A phenylalanine on one strand of hemolin, an insect immune protein of the immunoglobulin superfamily, marks the site considered here, with both chains of an antibody Fv closing around it. All structures and binding effects described here are computed, and none has been measured.

Hemolin target (possibly a single domain): MQPPRFNMQPSSLNSIVREGTSKILQCSAVGIPQPMYRWLKNGVPLSEYSTDIFYKIHNTQRQDAGAYQCIAKNDVGAIFSEKNNNVT

Starting Fv: VH: EVQLVESGGGLVQPGGSLRLSCAASGFNIKYHFIHWVRQAPGQGLEWVAYIHPYYDYTSYADSVKGRFTISADTSKNTAYLQMNSLRAEDTAVYYCARLQVINTATSLILKMDYWGQGTLVTVSS VL: DIQMTQSPSSLSASVGDRVTITCRASQSIGNFLAWYQQKPGKAPKLLIYSASSLQSGVPSRFSGSRSGTDFTLTISSLQPEDFATYYCQQIYSLLEPWTFGQGTKVEIK

Computed backbone of the complex, before any changes:
């Protein structure tokens, strides 16, 4: 068994997203068993765990601003990605 | 078997419009990134746009933003490239291609494994 | 944007020669690089993915390697059917513009 390690993270740089546009975030980790992913905004969960490596911020509005992260988790560990700051 | 077939190319005058189709078989385009890549005569490959129908997400090269629109009809398993305000520099063979994304315990694999045979767009007076 | 600098732009070689083509990425892209072969009038054909993994059905004389941001395609013993143009492509981010190298035309002497 191996704890998760990221091989693709969300961008660590702040991003500026115009209101009314969409954005997809991505992360991927290796680990045994295969990791599951959950997304956070400012530390608050936005999703349940799934195998999906993508998260869509649909039709961005002012309330979508924040620091987004993913968690990659398996039976032996959990890791948090670097933050992607979505600023409108 | 996985196949992609482009259609809709032809001769068009500058400022004109053309709609390309990319008909897919052997997989469901809803769950894949579908790309358009073009190649001007005697030149290299240039990425144009992609769509992911499930996420309803599109992205465009700067050279075509505001002029081209990519879309998909998942009931017909077909992606489209609407090209408006065409210019001579848009003359190219246009390919559609599937991006395969395989996320495993040990790797993330990204590859454009299937390409259509292309459709020629000629923009000339 | 990530720039891919491919060299040489062309080369001539004899059947049986070892041929090496290089690409350099302008920033780190990990192993997210692919190599393609394109013959005149045909679509590109995937040879190598993940920098060094051989696509199914591709002859084992093709291999890929990485050292930092430098990537190499090697043809260990050139065959007549290997006359083609070869492209590298970075696929580092699914969400940002992807770029191809300029291409390398391989001509058989």
């Amino acid at each position: 068994m191996q704890p998760p390690r990221f091989n693709m993270q969300p961008s660590s740089l702040n991003s500026i997203v115009r209101e009314g546009t969409s954005k997809i975030l991505q992360c991927s980790a290796v680990g045994i068993p295969q990791p599951m992913y959950r997304w956070l905004k400012n530390g608050v969960p936005l999703s349940e765990y799934s195998t999906d490596i993508f998260y869509k911020i649909h039709n961005t509005q002012r309330q979508d601003a924040g620091a987004y992260q993913c968690i990659a988790k398996n039976d032996v560990g959990a890791i948090f990605s670097e933050k992607n700051n979505n600023v409108t | 078997e996985v196949q992609l077939v482009e259609s809709g190319g032809g001769l068009v005058q500058p400022g004109g419009s053309l709609r390309l189709s990319c008909a897919a078989s052997g997989f469901n385009i809803k769950y894949h990134f579908i790309h358009w890549v073009r190649q001007a005569p005697g030149q290299g490959l240039e990425w144009v746009a992609y769509i992911h129908p499930y996420y309803d997400y599109t992205s465009y090269a700067d050279s075509v933003k505001g002029r081209f629109t990519i879309s998909a009809d998942t009931s017909k398993n077909t992606a489209y490239l609407q090209m408006n305000s065409l210019r001579a520099e848009d003359t190219a063979v246009y390919y559609c291609a599937r991006l395969q994304v395989i996320n495993t315990a040990t790797s993330l694999i990204l590859k454009m494994d299937y390409w259509g045979q292309g459709t020629l767009v000629t923009v000339s007076s | 944007d990530i720039q891919m600098t491919q060299s040489p732009s062309s080369l001539s070689a004899s059947v049986g020669d070892r041929v090496t083509i290089t690409c350099r990425a302008s920033q780190s892209i990990g192993n997210f690089l692919a190599w393609y072969q394109q013959k005149p009038g045909k679509a590109p054909k995937l040879l190598i993915y993940s920098a060094s993994s051989l696509q199914s059905g591709v002859p084992s004389r093709f291999s890929g390697s990485r050292s930092g941001t430098d990537f190499t395609l090697t043809i260990s013993s050139l065959q007549p059917e290997d006359f083609a143009t070869y492209y590298c492509q970075q696929i580092y981010s699914l969400l940002e513009p992807w770029t191809f190298g300029q291409g390398t035309k391989v001509e058989i002497k």

Numbering is sequential along each chain, and binder residues carry the label VH or VL. At the outset, hemolin Phe54 touches VH Phe33, VH Tyr55 and VL Leu94. CDR-H2 lies against hemolin Ser22 to Ile24, CDR-H3 reaches hemolin Ser28, Gly31 and Gln34, and VH Leu108 and VL Phe32 meet hemolin Met8. Each step modifies the template, meaning the best design so far, and is compared with it.

## Step 1: VL 95

Changing VL leucine 95 to valine in CDR-L3 leaves predicted affinity about the same. The leucine rests against hemolin Ile24 and Leu25, whereas the shorter valine makes no lasting contact, which suggests that this packing contributes little. The template keeps leucine.

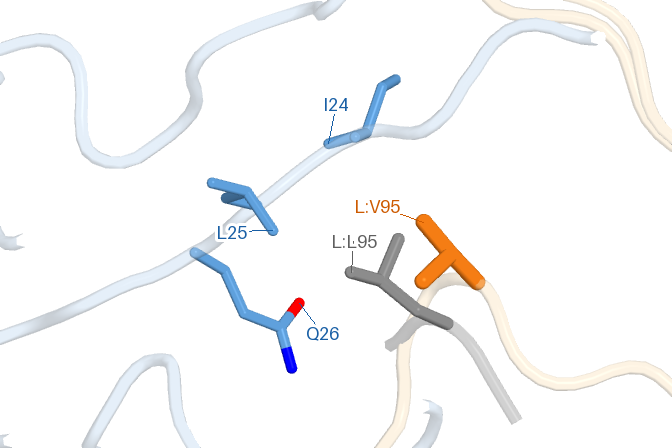
VL leucine 95 to valine near hemolin Ile24, Leu25 and Gln26, with the old side chain gray, the new one orange and target residues blue. Each close-up shows one of several predicted models, with close polar atoms joined by dashes; the description keeps to bonds found in a majority of the models.

## Step 2: VH 57, 103, 108 and VL 32

VH tyrosine 57 to phenylalanine, VH asparagine 103 to histidine, VH leucine 108 to threonine and VL phenylalanine 32 to isoleucine together give a large predicted loss. The variant has no reliable placement on the target. In the template, VH Asn103 hydrogen-bonds to hemolin Ser28 and, through a backbone interaction, to Gln34, a geometry that histidine may not reproduce. Both side chains covering hemolin Met8 also shrink, so no single cause can be assigned.

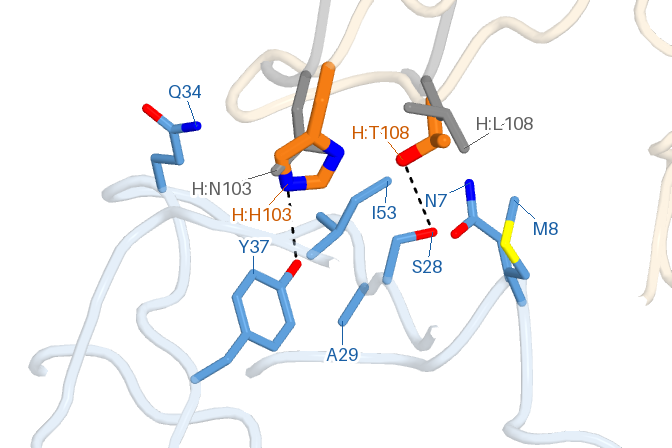
VH asparagine 103 to histidine and leucine 108 to threonine, with hemolin Met8, Ser28, Gln34 and their neighbors.

## Step 3: VH 55, 108 and VL 92, 93

Predicted affinity decreases sharply with VH tyrosine 55 to asparagine, VH leucine 108 to aspartate, VL tyrosine 92 to isoleucine and VL serine 93 to threonine. No dependable binding mode emerges. The set removes a ring lying against hemolin Ile24, Phe54 and Lys56, puts a charge where leucine meets hemolin Met8, and alters the serine that hydrogen-bonds to hemolin Gln26. Any of these could contribute.

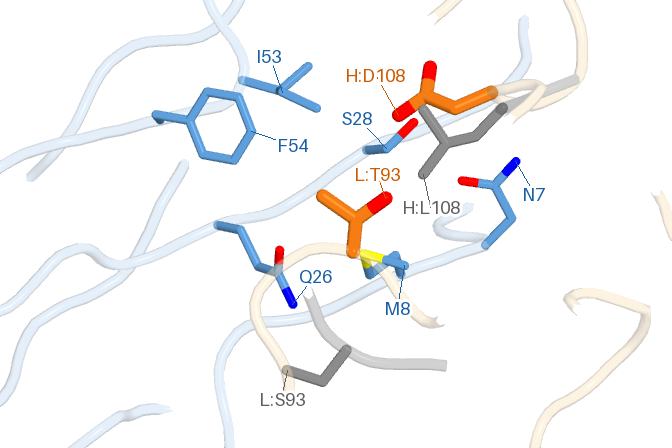
VH leucine 108 to aspartate and VL serine 93 to threonine, overlaid on the template's pose near hemolin Met8, Gln26 and Ser28.

## Step 4: VH 57, 107, 108, 110

Four VH substitutions, tyrosine 57 to leucine, serine 107 to proline, leucine 108 to valine and leucine 110 to glutamine, are predicted to destabilize the complex greatly. The resulting pose is too uncertain to interpret. VH Ser107 and Leu110 only graze the target in the template, but proline could reshape CDR-H3, and valine at VH 108 may fall short of hemolin Met8 and Ser28.

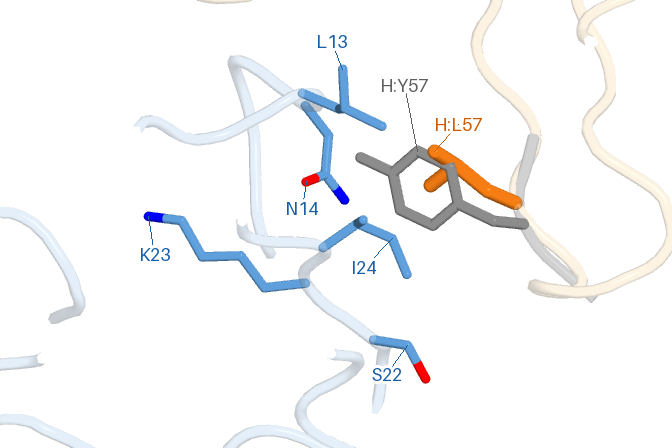
VH tyrosine 57 to leucine beside hemolin Ser22, Lys23 and Ile24.

## Step 5: VL 30

VL glycine 30 to lysine, in CDR-L1, brings a predicted gain. Glycine has no persistent contact, while lysine reaches lightly to hemolin Phe6, Asn7 and Met8. A long, flexible side chain with a terminal amine plausibly suits this polar edge, although such light contacts explain the gain only in part. This variant becomes the template.

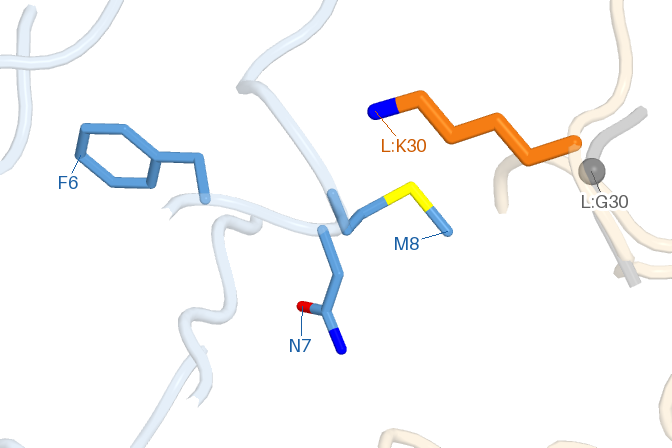
VL glycine 30 to lysine beside hemolin Phe6, Asn7 and Met8.

## Step 6: VH 57 and VL 32, 92, 94

With VH tyrosine 57 to glutamate, VL phenylalanine 32 to methionine, VL tyrosine 92 to isoleucine and VL leucine 94 to histidine, the Fv is expected to be a much weaker binder. Its position on hemolin becomes uncertain. Two rings near hemolin Met8 are removed, and a more polar side chain replaces the leucine against hemolin Gln26 and Phe54. Poorer nonpolar packing is one possible reason.

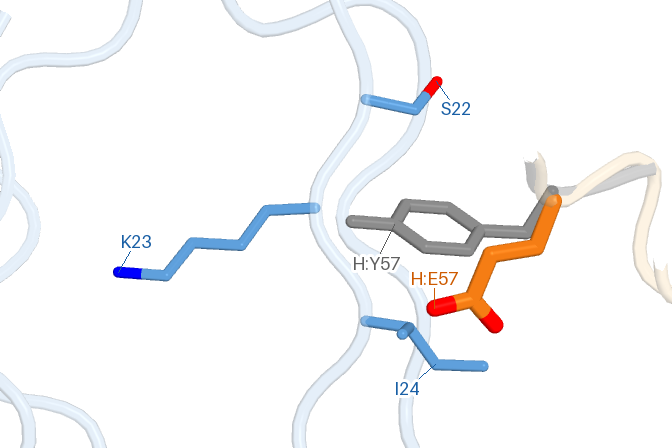
VH tyrosine 57 to glutamate, superimposed on the template's pose by hemolin Ser22, Lys23 and Ile24.

## Step 7: VH 55

On its own, VH tyrosine 55 to glutamate in CDR-H2 is computed to be highly unfavorable. The tyrosine lies against hemolin Ile24 and Phe54, hydrogen-bonds to Asp52 and makes a backbone hydrogen bond with Lys56; the variant finds no convincing pose. Glutamate lacks the ring and would bring negative charge near hemolin Asp52. Since asparagine in step 3 also accompanies a large predicted loss, the ring probably matters.

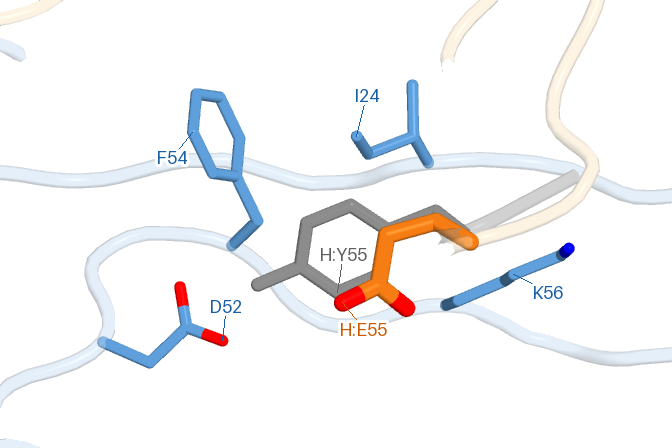
VH tyrosine 55 to glutamate among hemolin Ile24, Asp52, Phe54 and Lys56.

## Step 8: VH 33, 103 and VL 32, 93

Combining VH phenylalanine 33 to aspartate, VH asparagine 103 to serine, VL phenylalanine 32 to threonine and VL serine 93 to aspartate lowers predicted affinity steeply. The modelled complex is no longer well defined. Small polar groups replace the rings that cover hemolin Phe54 and Met8, and serine may be too short to keep the asparagine's hydrogen bond to hemolin Ser28. These effects cannot be separated.

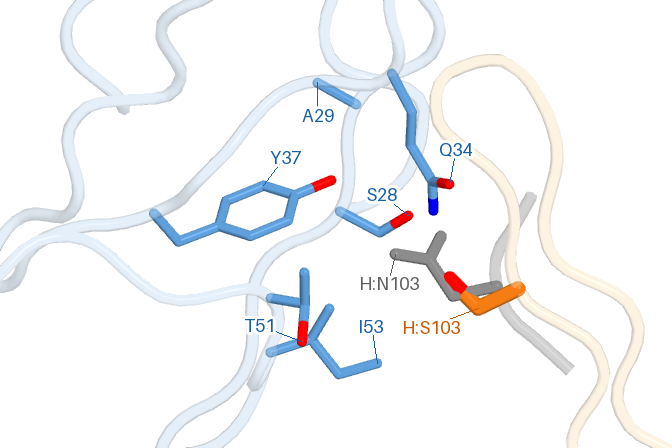
VH asparagine 103 to serine, laid onto the template's pose near hemolin Ser28, Gln34, Tyr37 and Ile53.

## Step 9: VL 32

A large predicted loss follows from VL phenylalanine 32 to valine alone. This CDR-L1 ring sits against hemolin Met8, and without it the Fv has no reliable placement. Valine is still hydrophobic, so size or aromatic character seems to count, as methionine often pairs well with aromatic rings. That reading also fits the isoleucine, methionine and threonine variants, though they carry other substitutions.

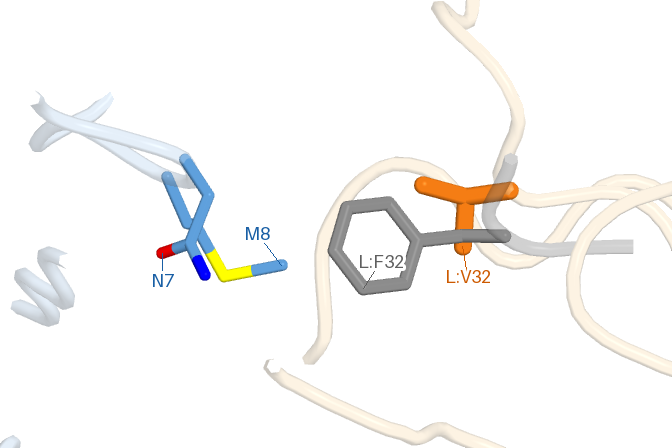
VL phenylalanine 32 to valine next to hemolin Asn7 and Met8.

## Step 10: VH 107 and VL 92, 93, 98

VH serine 107 to glycine, VL tyrosine 92 to phenylalanine, VL serine 93 to glycine and VL tryptophan 98 to valine are predicted to destabilize the complex severely. No trustworthy pose remains. These residues touch hemolin lightly at most, so direct contacts do not explain the result. The glycines may loosen both CDR3 loops, or the tryptophan may support the Fv internally.

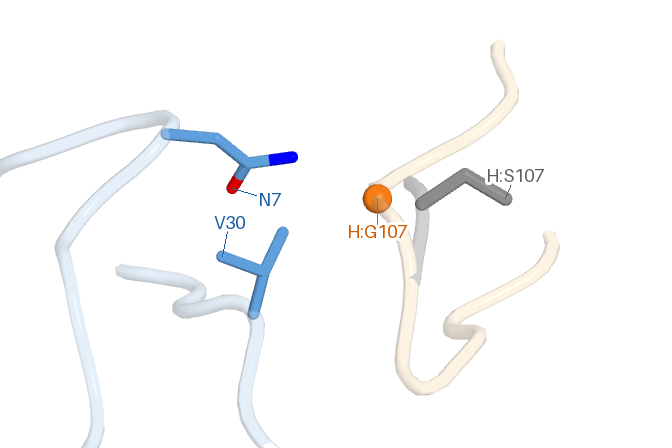
VH serine 107 to glycine near hemolin Asn7 and Val30.

## Step 11: VH 33, 103 and VL 30, 95

The combination of VH phenylalanine 33 to tryptophan, VH asparagine 103 to serine, VL lysine 30 to tyrosine and VL leucine 95 to tryptophan is computed to be very unfavorable. The binding mode is unresolved. Tryptophans may crowd hemolin Phe54 and Ile24, but the set also removes the lysine from step 5 and the asparagine that bonds to hemolin Ser28, so bulk is only one candidate.

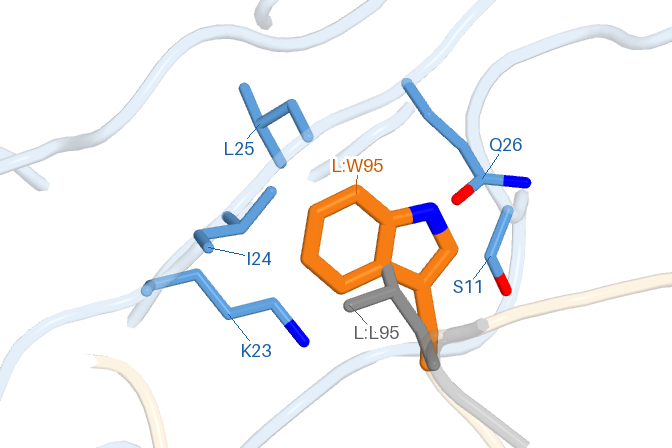
VL leucine 95 to tryptophan alongside hemolin Ser11 and Lys23 to Gln26.

## Step 12: VH 57, 106 and VL 30, 94

Predicted affinity decreases with VH tyrosine 57 to isoleucine, VH threonine 106 to methionine, VL lysine 30 to glutamate and VL leucine 94 to phenylalanine. VH Ile57 keeps the packing on hemolin Ser22 to Ile24, while VH Met106 and Leu108 pick up hemolin Ile32 and Ile53, respectively. VL Phe94 still meets hemolin Gln26 and Phe54, without the backbone hydrogen bond to Gln26. VL Glu30 only brushes hemolin Asn7. Giving up the lysine is a plausible cause, given step 5, but it is not isolated.

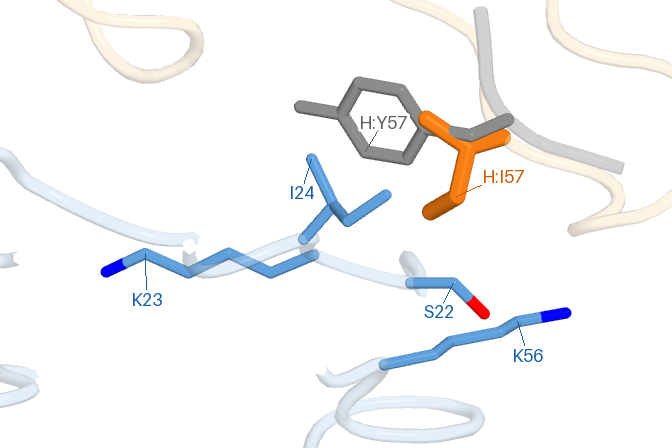
VH tyrosine 57 to isoleucine with hemolin Ser22, Lys23, Ile24 and Lys56.

## Step 13: VH 54, 106, 107 and VL 94

With VH tyrosine 54 to lysine, VH threonine 106 to isoleucine, VH serine 107 to alanine and VL leucine 94 to tyrosine, predicted affinity increases. VH Lys54 forms a salt bridge with hemolin Asp52, where tyrosine has no stable contact. VL Tyr94 gives up the backbone hydrogen bond to hemolin Gln26 but spans Met8, Gln26 and Phe54. VL Tyr92 now settles against hemolin Met8, and VL Leu95 against Gln26, while VH 106 and 107 remain peripheral. Charge pairing and broader packing could both help, and all four substitutions enter the template.

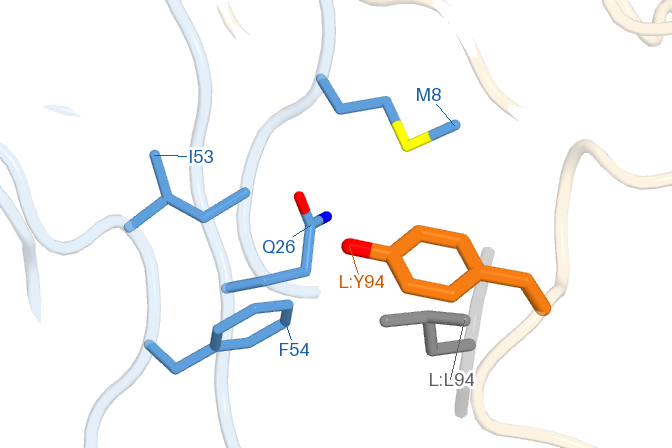
VL leucine 94 to tyrosine among hemolin Met8, Gln26, Ile53 and Phe54.

## Step 14: VH 108

The single CDR-H3 substitution VH leucine 108 to histidine is expected to make a far weaker binder. Leucine fits against hemolin Asn7, Met8 and Ser28, whereas the histidine variant cannot be placed with confidence. Together with the threonine, aspartate and valine variants, each part of a larger set, this suggests a need for both leucine's shape and its nonpolar surface.

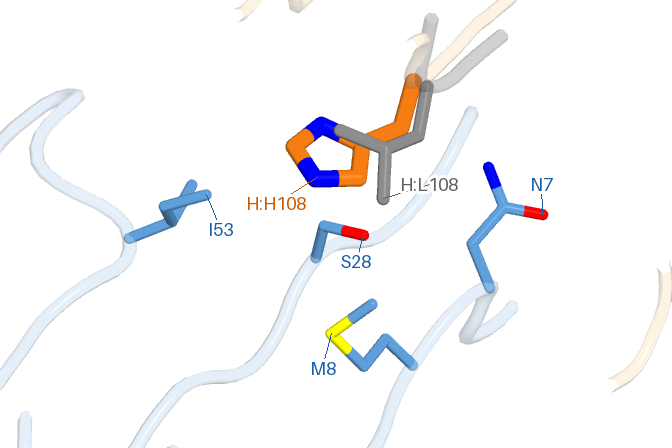
VH leucine 108 to histidine near hemolin Asn7, Met8, Ser28 and Ile53.

## Step 15: VH 57

VH tyrosine 57 to valine makes little difference to predicted affinity. Valine keeps hemolin Ile24 but leaves Ser22 and Lys23. The VH Lys54 salt bridge and the VL Leu95 contact with hemolin Gln26 also disappear. This ring therefore seems dispensable, and the salt bridge alone may not explain step 13. The template retains tyrosine.

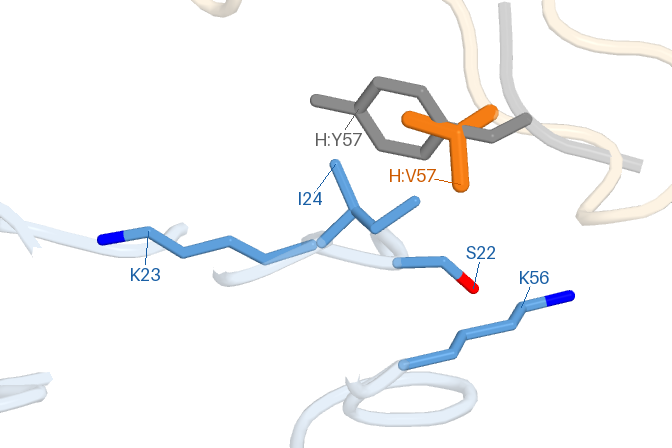
VH tyrosine 57 to valine facing hemolin Ser22, Lys23, Ile24 and Lys56.

## The resulting design

The best design is that of step 13, carrying VH Lys54, Ile106 and Ala107 with VL Lys30 and Tyr94. It is expected to be a much stronger binder than the starting Fv, and its modelled interface is moderately confident.

Final Fv: VH: EVQLVESGGGLVQPGGSLRLSCAASGFNIKYHFIHWVRQAPGQGLEWVAYIHPKYDYTSYADSVKGRFTISADTSKNTAYLQMNSLRAEDTAVYYCARLQVINTAIALILKMDYWGQGTLVTVSS VL: DIQMTQSPSSLSASVGDRVTITCRASQSIKNFLAWYQQKPGKAPKLLIYSASSLQSGVPSRFSGSRSGTDFTLTISSLQPEDFATYYCQQIYSYLEPWTFGQGTKVEIK

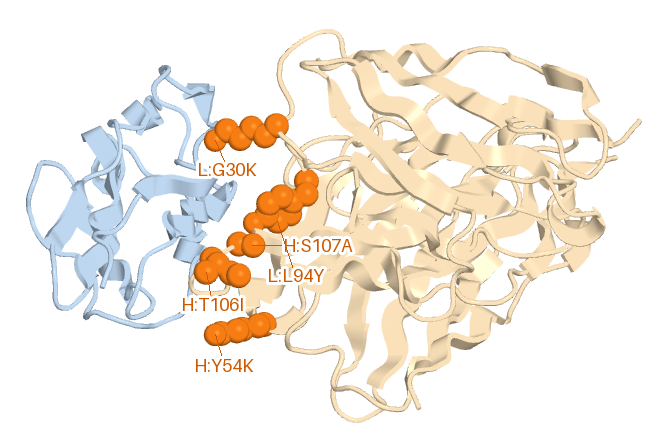
The final complex, with hemolin pale blue, the Fv pale orange and side chains that differ from the start as orange spheres.

The predictions favor aromatic and nonpolar cover for hemolin Met8 and Phe54. Single substitutions give the clearest support to VL Phe32 and VH Leu108 at the methionine, and to VH Tyr55 across hemolin Ile24, Phe54 and Asp52. They also favor VL Lys30, which in the final model hydrogen-bonds to the backbone of hemolin Asn7.

VL Tyr94 and VH Lys54 are favored only as part of a group. VH Phe33 on hemolin Phe54, and VH Asn103 with its final hydrogen bonds to hemolin Ser28, Gln34 and Tyr37, are sensible to keep, though neither is tested alone. VH 57 and VL 95 each tolerate valine without a predicted gain. Above all, the predictions argue against shrinking the ring at VL 32, placing an acid at VH 55, or putting a polar side chain at VH 108.